The target is an EVE domain-containing protein from Pseudomonadota; the sequence may cover just one domain.

Target sequence: MRYWLFKSEPDEYSIEDLQQSAQQGTCWFGIRNYQARNFLRDELQQGDQLFFYHSSCKQPAIVGTASIISHSYPDPTAYDPQSSYFDIKSTPEQPRWFATDIQWRSTFHQPVTLAAMKQHPALNGMFLIKKGNRLSIQPVSEAEWRLINALGEAS

Starting minibinder: DISSPEYRRRLRAELEFLTRVLTYLTSKIDALEEAGDESDGSDAALESYIRQHKKWLKIFRGVYRQLMEAEAAAQ

Predicted structure:
Amino acid sequence: MRYWLFKSEPDEYSIEDLQQSAQQGTCWFGIRNYQARNFLRDELQQGDQLFFYHSSCKQPAIVGTASIISHSYPDPTAYDPQSSYFDIKSTPEQPRWFATDIQWRSTFHQPVTLAAMKQHPALNGMFLIKKGNRLSIQPVSEAEWRLINALGEAS
Amino acid sequence: DISSPEYRRRLRAELEFLTRVLTYLTSKIDALEEAGDESDGSDAALESYIRQHKKWLKIFRGVYRQLMEAEAAAQ
Repeated sequence: MRYWLFKSEPDEYSIEDLQQSAQQGTCWFGIRNYQARNFLRDELQQGDQLFFYHSSCKQPAIVGTASIISHSYPDPTAYDPQSSYFDIKSTPEQPRWFATDIQWRSTFHQPVTLAAMKQHPALNGMFLIKKGNRLSIQPVSEAEWRLINALGEAS
Repeated sequence: DISSPEYRRRLRAELEFLTRVLTYLTSKIDALEEAGDESDGSDAALESYIRQHKKWLKIFRGVYRQLMEAEAAAQ
């Protein structure tokens, strides 16, 4: 079992939106960074868990957890000319972009803010803390997973 | 005239042009992503191409929608 972090803009799709779809799960599409795509396509497995991170908002924070509930599959929005995620170079024979299904598991009692994580020395090696990353899907170590869950439950 | 064959031909020609623009931008983005984070200059260029791609894709989507409406009106 591996652990991940998925970034989402809450004005587009929040932890509350994810929870409202908890029974059927959510198609997580629109990943367009190659490194994030490679994690999703090649390393992420059904049964893995993830932190749901609110990005590009007033208080960026890890706000809850979800499970990976499917294998990766070609992202259908890559083929739709009316989608914001349309990719002129993608074909069904050579898919370039991938999606997976995720399912809400928990919402933290207290969001674990980016500011708080930056002040915790044990987290200084985390992908999320490193500068300038466009990485909307990133790995989380087991130690980081346990520490952040403890922070989200302690409040 | 939304139903005219000339209007539809113009829209198709626009989509062909926009397809070439998007293909060029995607190829530049691909090349920079393949090279990785070798320098700060490559990050700035990558961000510039992504912004350009978003802008041109929005235009493409608008013309595509206009063509779909024009084809429906001609049926």

The target's site is mostly loop: a stretch from Pro81 to Lys89, plus Arg96 and Arg134, with Tyr34 contributed by a helix. The binder's first helix meets target Tyr34, Ile88, Lys89 and Arg96, while its second meets target Pro81 to Ser84 and Phe86. All structures and binding effects here are computed, not measured. Each trial alters the baseline, the best design so far.

## Trial 1: Leu57Met/Arg61His

On the binder's second helix, Leu57 rests against target Phe86, while Arg61 lies along target Gln82 to Ser84, hydrogen-bonding to Ser84 and the Gln82 backbone. In what direction, if any, would Leu57Met/Arg61His move predicted binding?

Result: Sharply downward. The variant cannot be placed reliably on the target. Histidine may be too short to keep arginine's hydrogen bonds, but either change could be responsible.

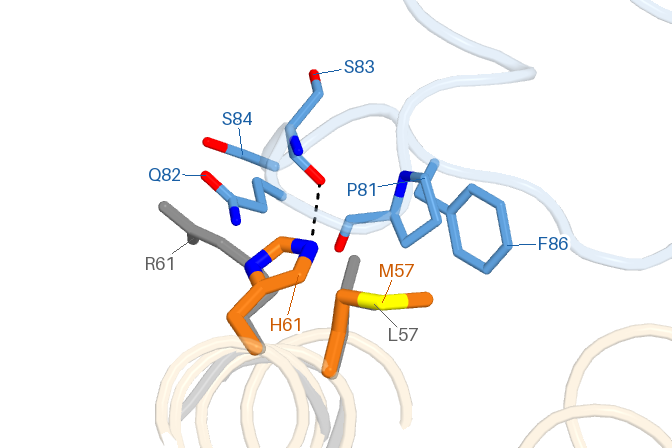
Leu57Met/Arg61His near target Pro81 to Ser84 and Phe86, with old side chains gray, new ones orange and target residues blue. Dashes in these pictures mark polar contacts in a single prediction; a bond that most other predictions lack is treated as absent in the text.

## Trial 2: Leu57Ile

Binder Leu57, which contacts target Phe86, now changes alone. Answer with up, down or flat: how does Leu57Ile affect predicted binding?

Result: Down, by a lot, with no dependable binding geometry. Isoleucine matches leucine in size but branches nearer the backbone, so shape probably matters here.

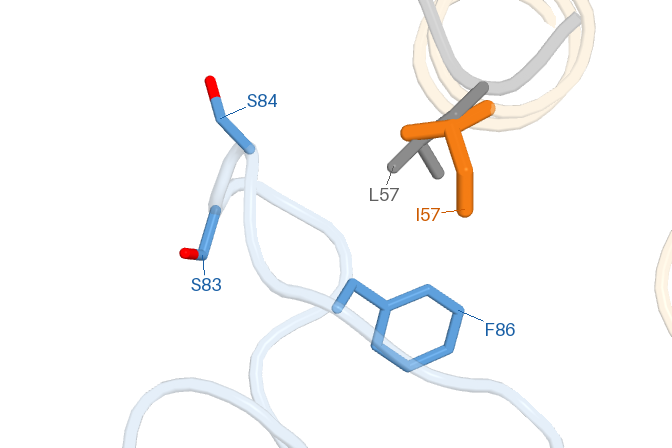
Leu57Ile beside target Ser83, Ser84 and Phe86.

## Trial 3: Leu57Phe

Leu57Phe puts an aromatic ring where the binder's leucine meets target Phe86. Is the variant expected to hold the target as well as before?

Result: No, far less well. Its position on the target is uncertain. A rigid ring may not fit where leucine does; as with isoleucine, being hydrophobic seems insufficient.

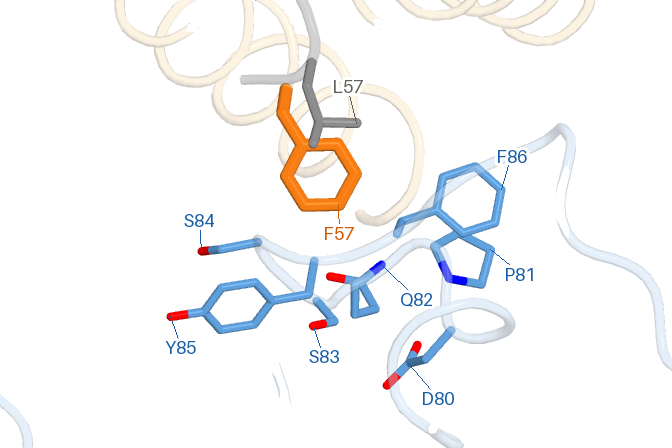
Leu57Phe with the target loop from Asp80 to Phe86.

## Trial 4: Thr26Asp

Thr26, on the binder's first helix, leans on target Lys89. Which way, if any, would Thr26Asp move computed binding?

Result: Steeply downward, and no convincing complex forms. Although aspartate can pair with lysine, it lacks threonine's methyl group and is costly to shield from water, which may outweigh the attraction.

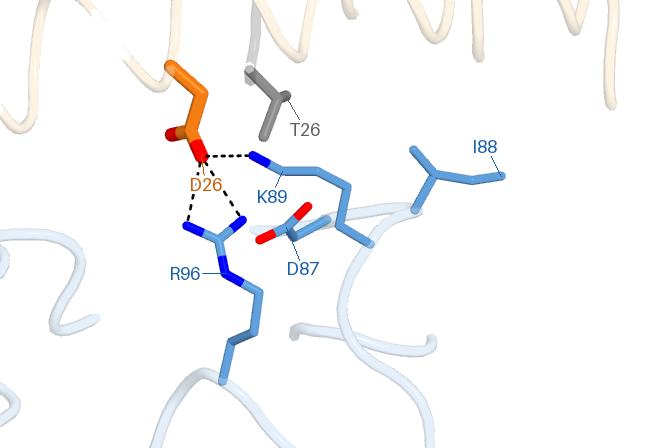
Thr26Asp near target Asp87, Ile88, Lys89 and Arg96.

## Trial 5: Asp30Asn/Arg61Glu

Binder Asp30, on the first helix, forms salt bridges with target Lys89 and Arg96 and a hydrogen bond with target Tyr34. Binder Arg61 bonds to target Gln82 and Ser84. Up, down or flat: how does Asp30Asn/Arg61Glu affect modelled binding?

Result: Far down, with no trustworthy placement. Asparagine lacks the charge for salt bridges, and glutamate cannot donate arginine's hydrogen bonds. Either loss might suffice.

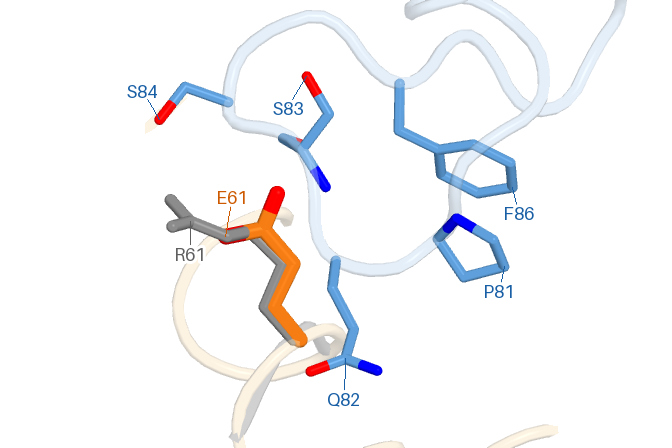
Arg61Glu, overlaid on the baseline pose, near target Pro81 to Ser84 and Phe86.

## Trial 6: Leu22Tyr/Phe60His

The binder's Leu22, on the first helix, grazes target Ile88, and its Phe60, on the second, sits against target Phe86. Is Leu22Tyr/Phe60His predicted to hold on as well as the baseline?

Result: No, much less well, and its contacts cannot be assigned. Tyrosine may crowd the interface, or the more polar histidine may be a poor partner for target Phe86.

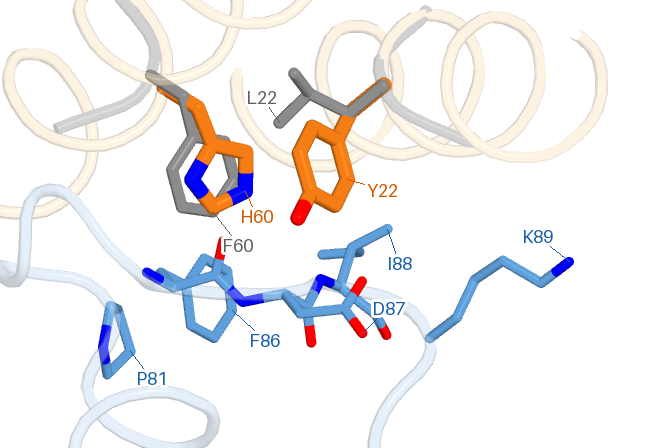
Leu22Tyr/Phe60His, overlaid on the baseline pose, near target Pro81 and Phe86 to Lys89.

## Trial 7: Leu57Phe/Phe60Tyr

Binder Leu57 and Phe60 both press against target Phe86. In what direction, if any, would Leu57Phe/Phe60Tyr shift predicted binding?

Result: Strongly downward, with no reliable arrangement of the two proteins. Leu57Phe does this alone, so Phe60Tyr evidently offers no rescue, though its own effect is unknown.

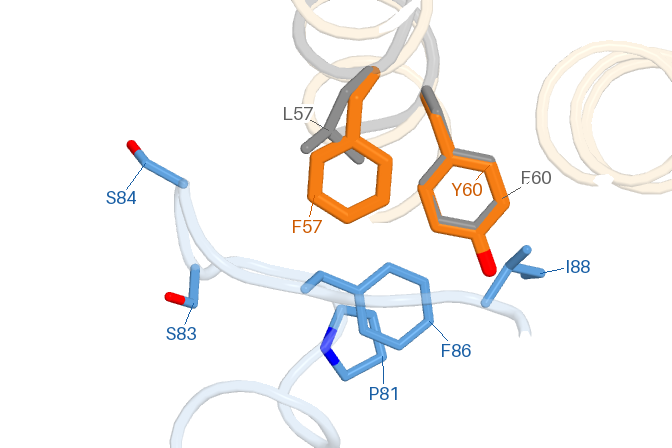
Leu57Phe/Phe60Tyr, overlaid on the baseline pose, near target Pro81, Ser84, Phe86 and Ile88.

## Trial 8: Ile50Lys/Leu57Phe

On the binder's second helix, Ile50 brushes target Arg134 and Leu57 meets target Phe86. Up, down or flat: what does Ile50Lys/Leu57Phe do to computed binding?

Result: Down, heavily, leaving the interface undefined. The lysine might repel target Arg134, but Leu57Phe could explain the whole loss. The starting design remains the baseline.

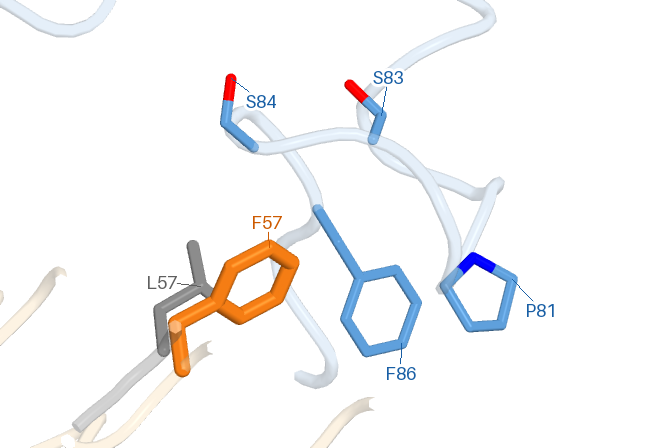
Leu57Phe near target Pro81, Ser83, Ser84 and Phe86.

## Trial 9: Thr23Leu/Met68Gln

The binder's Thr23, on the first helix, just reaches target Ile88; its Met68, on the second, makes no lasting contact. Is Thr23Leu/Met68Gln expected to hold the target as well as before?

Result: Yes, and even better, so both changes enter the baseline. Binder Leu23 nestles against target Ile88 and Lys89, and binder Phe60 gains contact with target Ile88. Leucine plausibly suits the nonpolar surface of isoleucine and lysine's carbon chain, though neither change is tested alone.

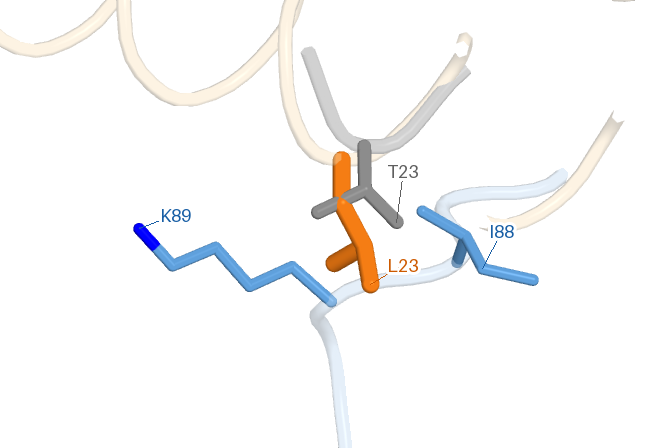
Thr23Leu beside target Ile88 and Lys89.

## Trial 10: Leu25Val/Gly41Glu

Neither Leu25, on the binder's first helix, nor Gly41, on its second, consistently touches the target. Which way, if any, would Leu25Val/Gly41Glu move predicted binding?

Result: Upward, and both changes are kept. Neither new residue engages the target steadily. Elsewhere, binder Leu57 gains contact with target Ser84, while binder Phe60 loses target Ile88. The contacts do not clearly explain the gain; replacing a flexible glycine may steady the helix.

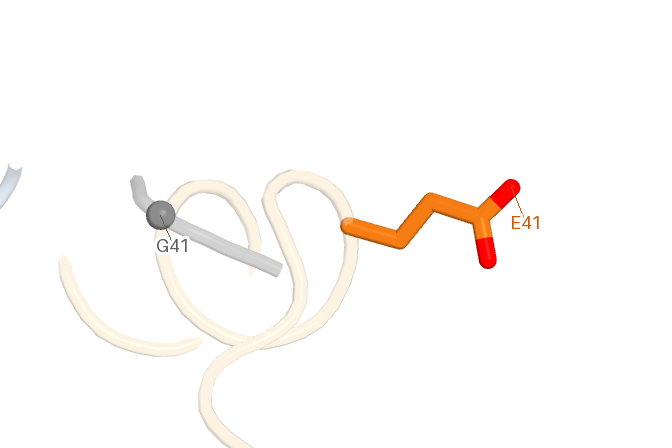
Gly41Glu, with the previous binder overlaid on the new pose and no target residue close enough to draw.

## Trial 11: Arg61Leu/Tyr64Leu

Binder Arg61 still lies along target Gln82 to Ser84 and bonds to the Gln82 backbone. One helical turn on, binder Tyr64 covers target Pro81 and Gln82. Up, down or flat: how does Arg61Leu/Tyr64Leu affect modelled binding?

Result: Down, severely, with no credible placement. Leucine supplies neither a side-chain hydrogen bond nor a broad ring, and this loop probably benefits from one or both.

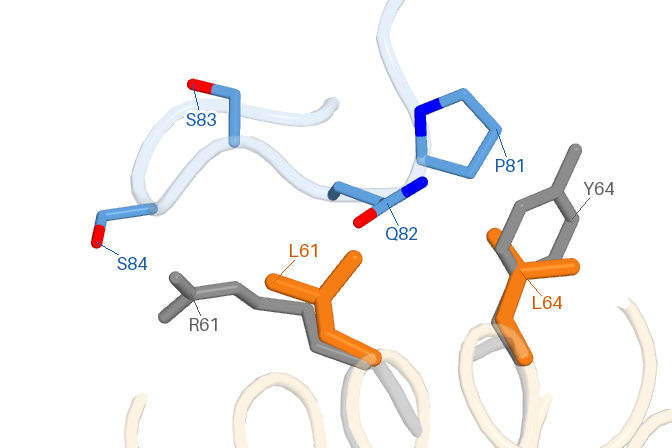
Arg61Leu/Tyr64Leu, overlaid on the baseline pose, near target Pro81 to Ser84.

## Trial 12: Phe60Gly/Arg61Leu

Binder Phe60 contacts target Phe86, and its neighbor Arg61 follows target Gln82 to Ser84. Is Phe60Gly/Arg61Leu predicted to hold on as well as the baseline?

Result: No, far less well, and where it sits is unclear. Losing both the ring and the hydrogen bond likely undermines the second helix's grip, and glycine may also loosen the helix itself.

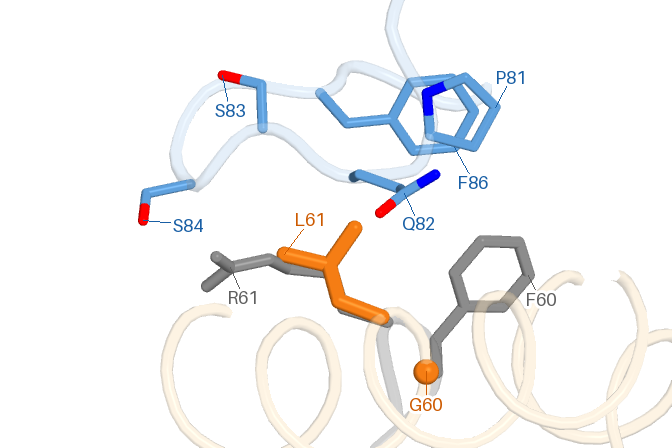
Phe60Gly/Arg61Leu, overlaid on the baseline pose, near target Pro81 to Ser84 and Phe86.

## Trial 13: Arg65Asn

Arg65, on the binder's second helix, only skims target Gln82. In what direction, if any, would Arg65Asn move computed binding?

Result: No direction; it stays about level, and the baseline keeps arginine. The asparagine hydrogen-bonds to target Gln82, but at the interface's edge such a bond may merely replace one with water.

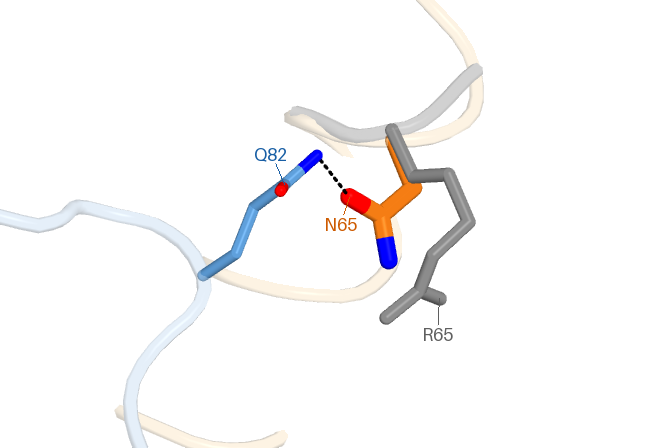
Arg65Asn beside target Gln82.

## Trial 14: Glu34Gln/Arg61Ala

Binder Glu34, on the first helix, has no regular target partner, whereas binder Arg61 spans target Gln82 to Ser84. Up, down or flat: how does Glu34Gln/Arg61Ala affect predicted binding?

Result: Down. Binder Gln34 lightly touches target Tyr34. Binder Ala61 still meets target Gln82, but the backbone hydrogen bond and the contacts with both serines disappear. That loss is the likelier cause, though the two changes are not separated.

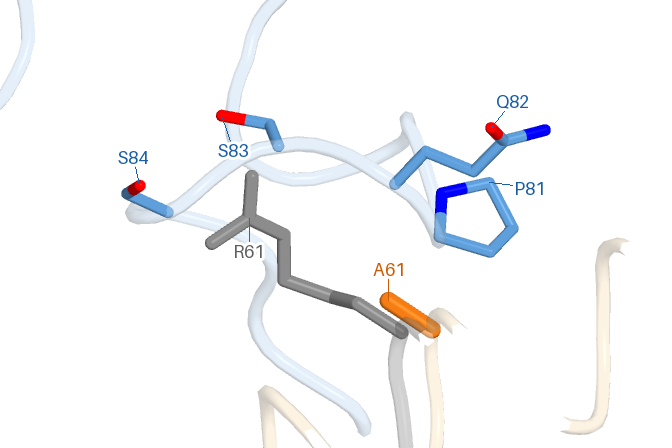
Arg61Ala near target Pro81 to Ser84.

## Trial 15: Glu33Met/Ile59Pro

The binder's Glu33, on the first helix, rests on target Tyr34; its Ile59, on the second, has no stable target contact. Is Glu33Met/Ile59Pro expected to hold the target as well as before?

Result: No, much less well. Methionine keeps the contact with target Tyr34, but binder Arg61 loses target Ser84 and binder Tyr64 loses target Gln82. Both losses lie on the second helix, suggesting that proline, a helix breaker, distorts it.

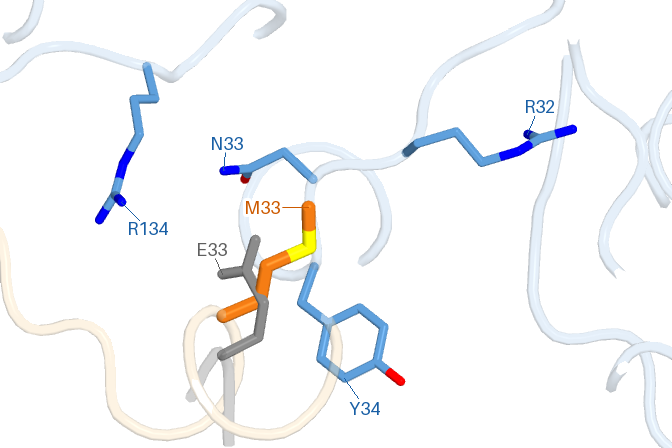
Glu33Met near target Arg32, Asn33, Tyr34 and Arg134.

## Trial 16: Ser27Asn

Ser27, on the binder's first helix, makes glancing contact with target Lys89. Which way, if any, would Ser27Asn move predicted binding?

Result: Upward, and the change is kept. Binder Asn27 hydrogen-bonds to target Lys89, and binder Phe60 gains contact with target Pro81. The longer side chain probably brings an oxygen within reach of the lysine's amino group.

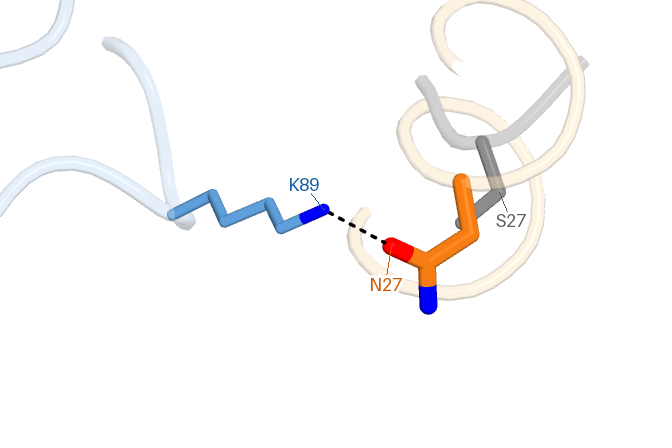
Ser27Asn beside target Lys89.

## The resulting design

The best design carries Thr23Leu/Leu25Val/Ser27Asn/Gly41Glu/Met68Gln. It is predicted to bind far better than the start, with a confidently modelled interface.

Final sequence: DISSPEYRRRLRAELEFLTRVLLYVTNKIDALEEAGDESDESDAALESYIRQHKKWLKIFRGVYRQLQEAEAAAQ

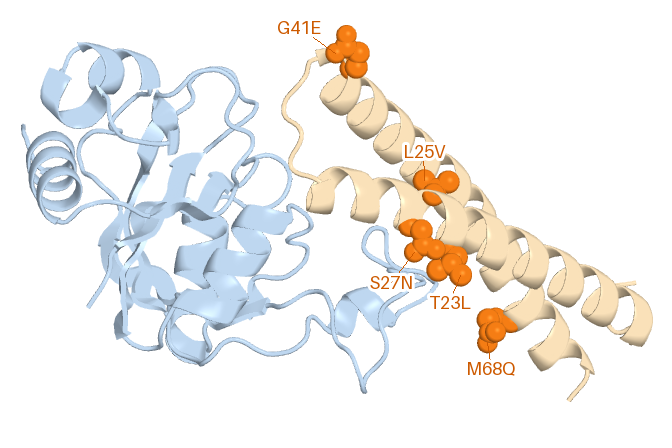
The final complex, with the target pale blue, the binder pale orange and side chains that differ from the start as orange spheres.

On the binder's first helix, the predictions favor surrounding target Ile88 and Lys89 with nonpolar surface from Thr19, Leu22, Leu23 and Thr26, plus a hydrogen-bond acceptor at position 27. An acidic binder Asp30 pairs with target Lys89 and Arg96, and joins binder Ile29 and Glu33 around target Tyr34.

On the second helix, they favor leucine at 57 against target Ser84 and Phe86, an aromatic ring at 60 against target Pro81, Phe86 and Ile88, and another at 64 over target Pro81 and Gln82. Position 61 appears to need arginine's reach and its bond to the target backbone. The evidence for binder positions 30, 60, 61 and 64 comes from contacts and paired changes only.

The predictions argue against isoleucine or phenylalanine at binder position 57 and aspartate at 26. Less directly, they warn against neutralizing Asp30, replacing Arg61, removing the aromatic rings, or putting proline or glycine in the middle of the second helix.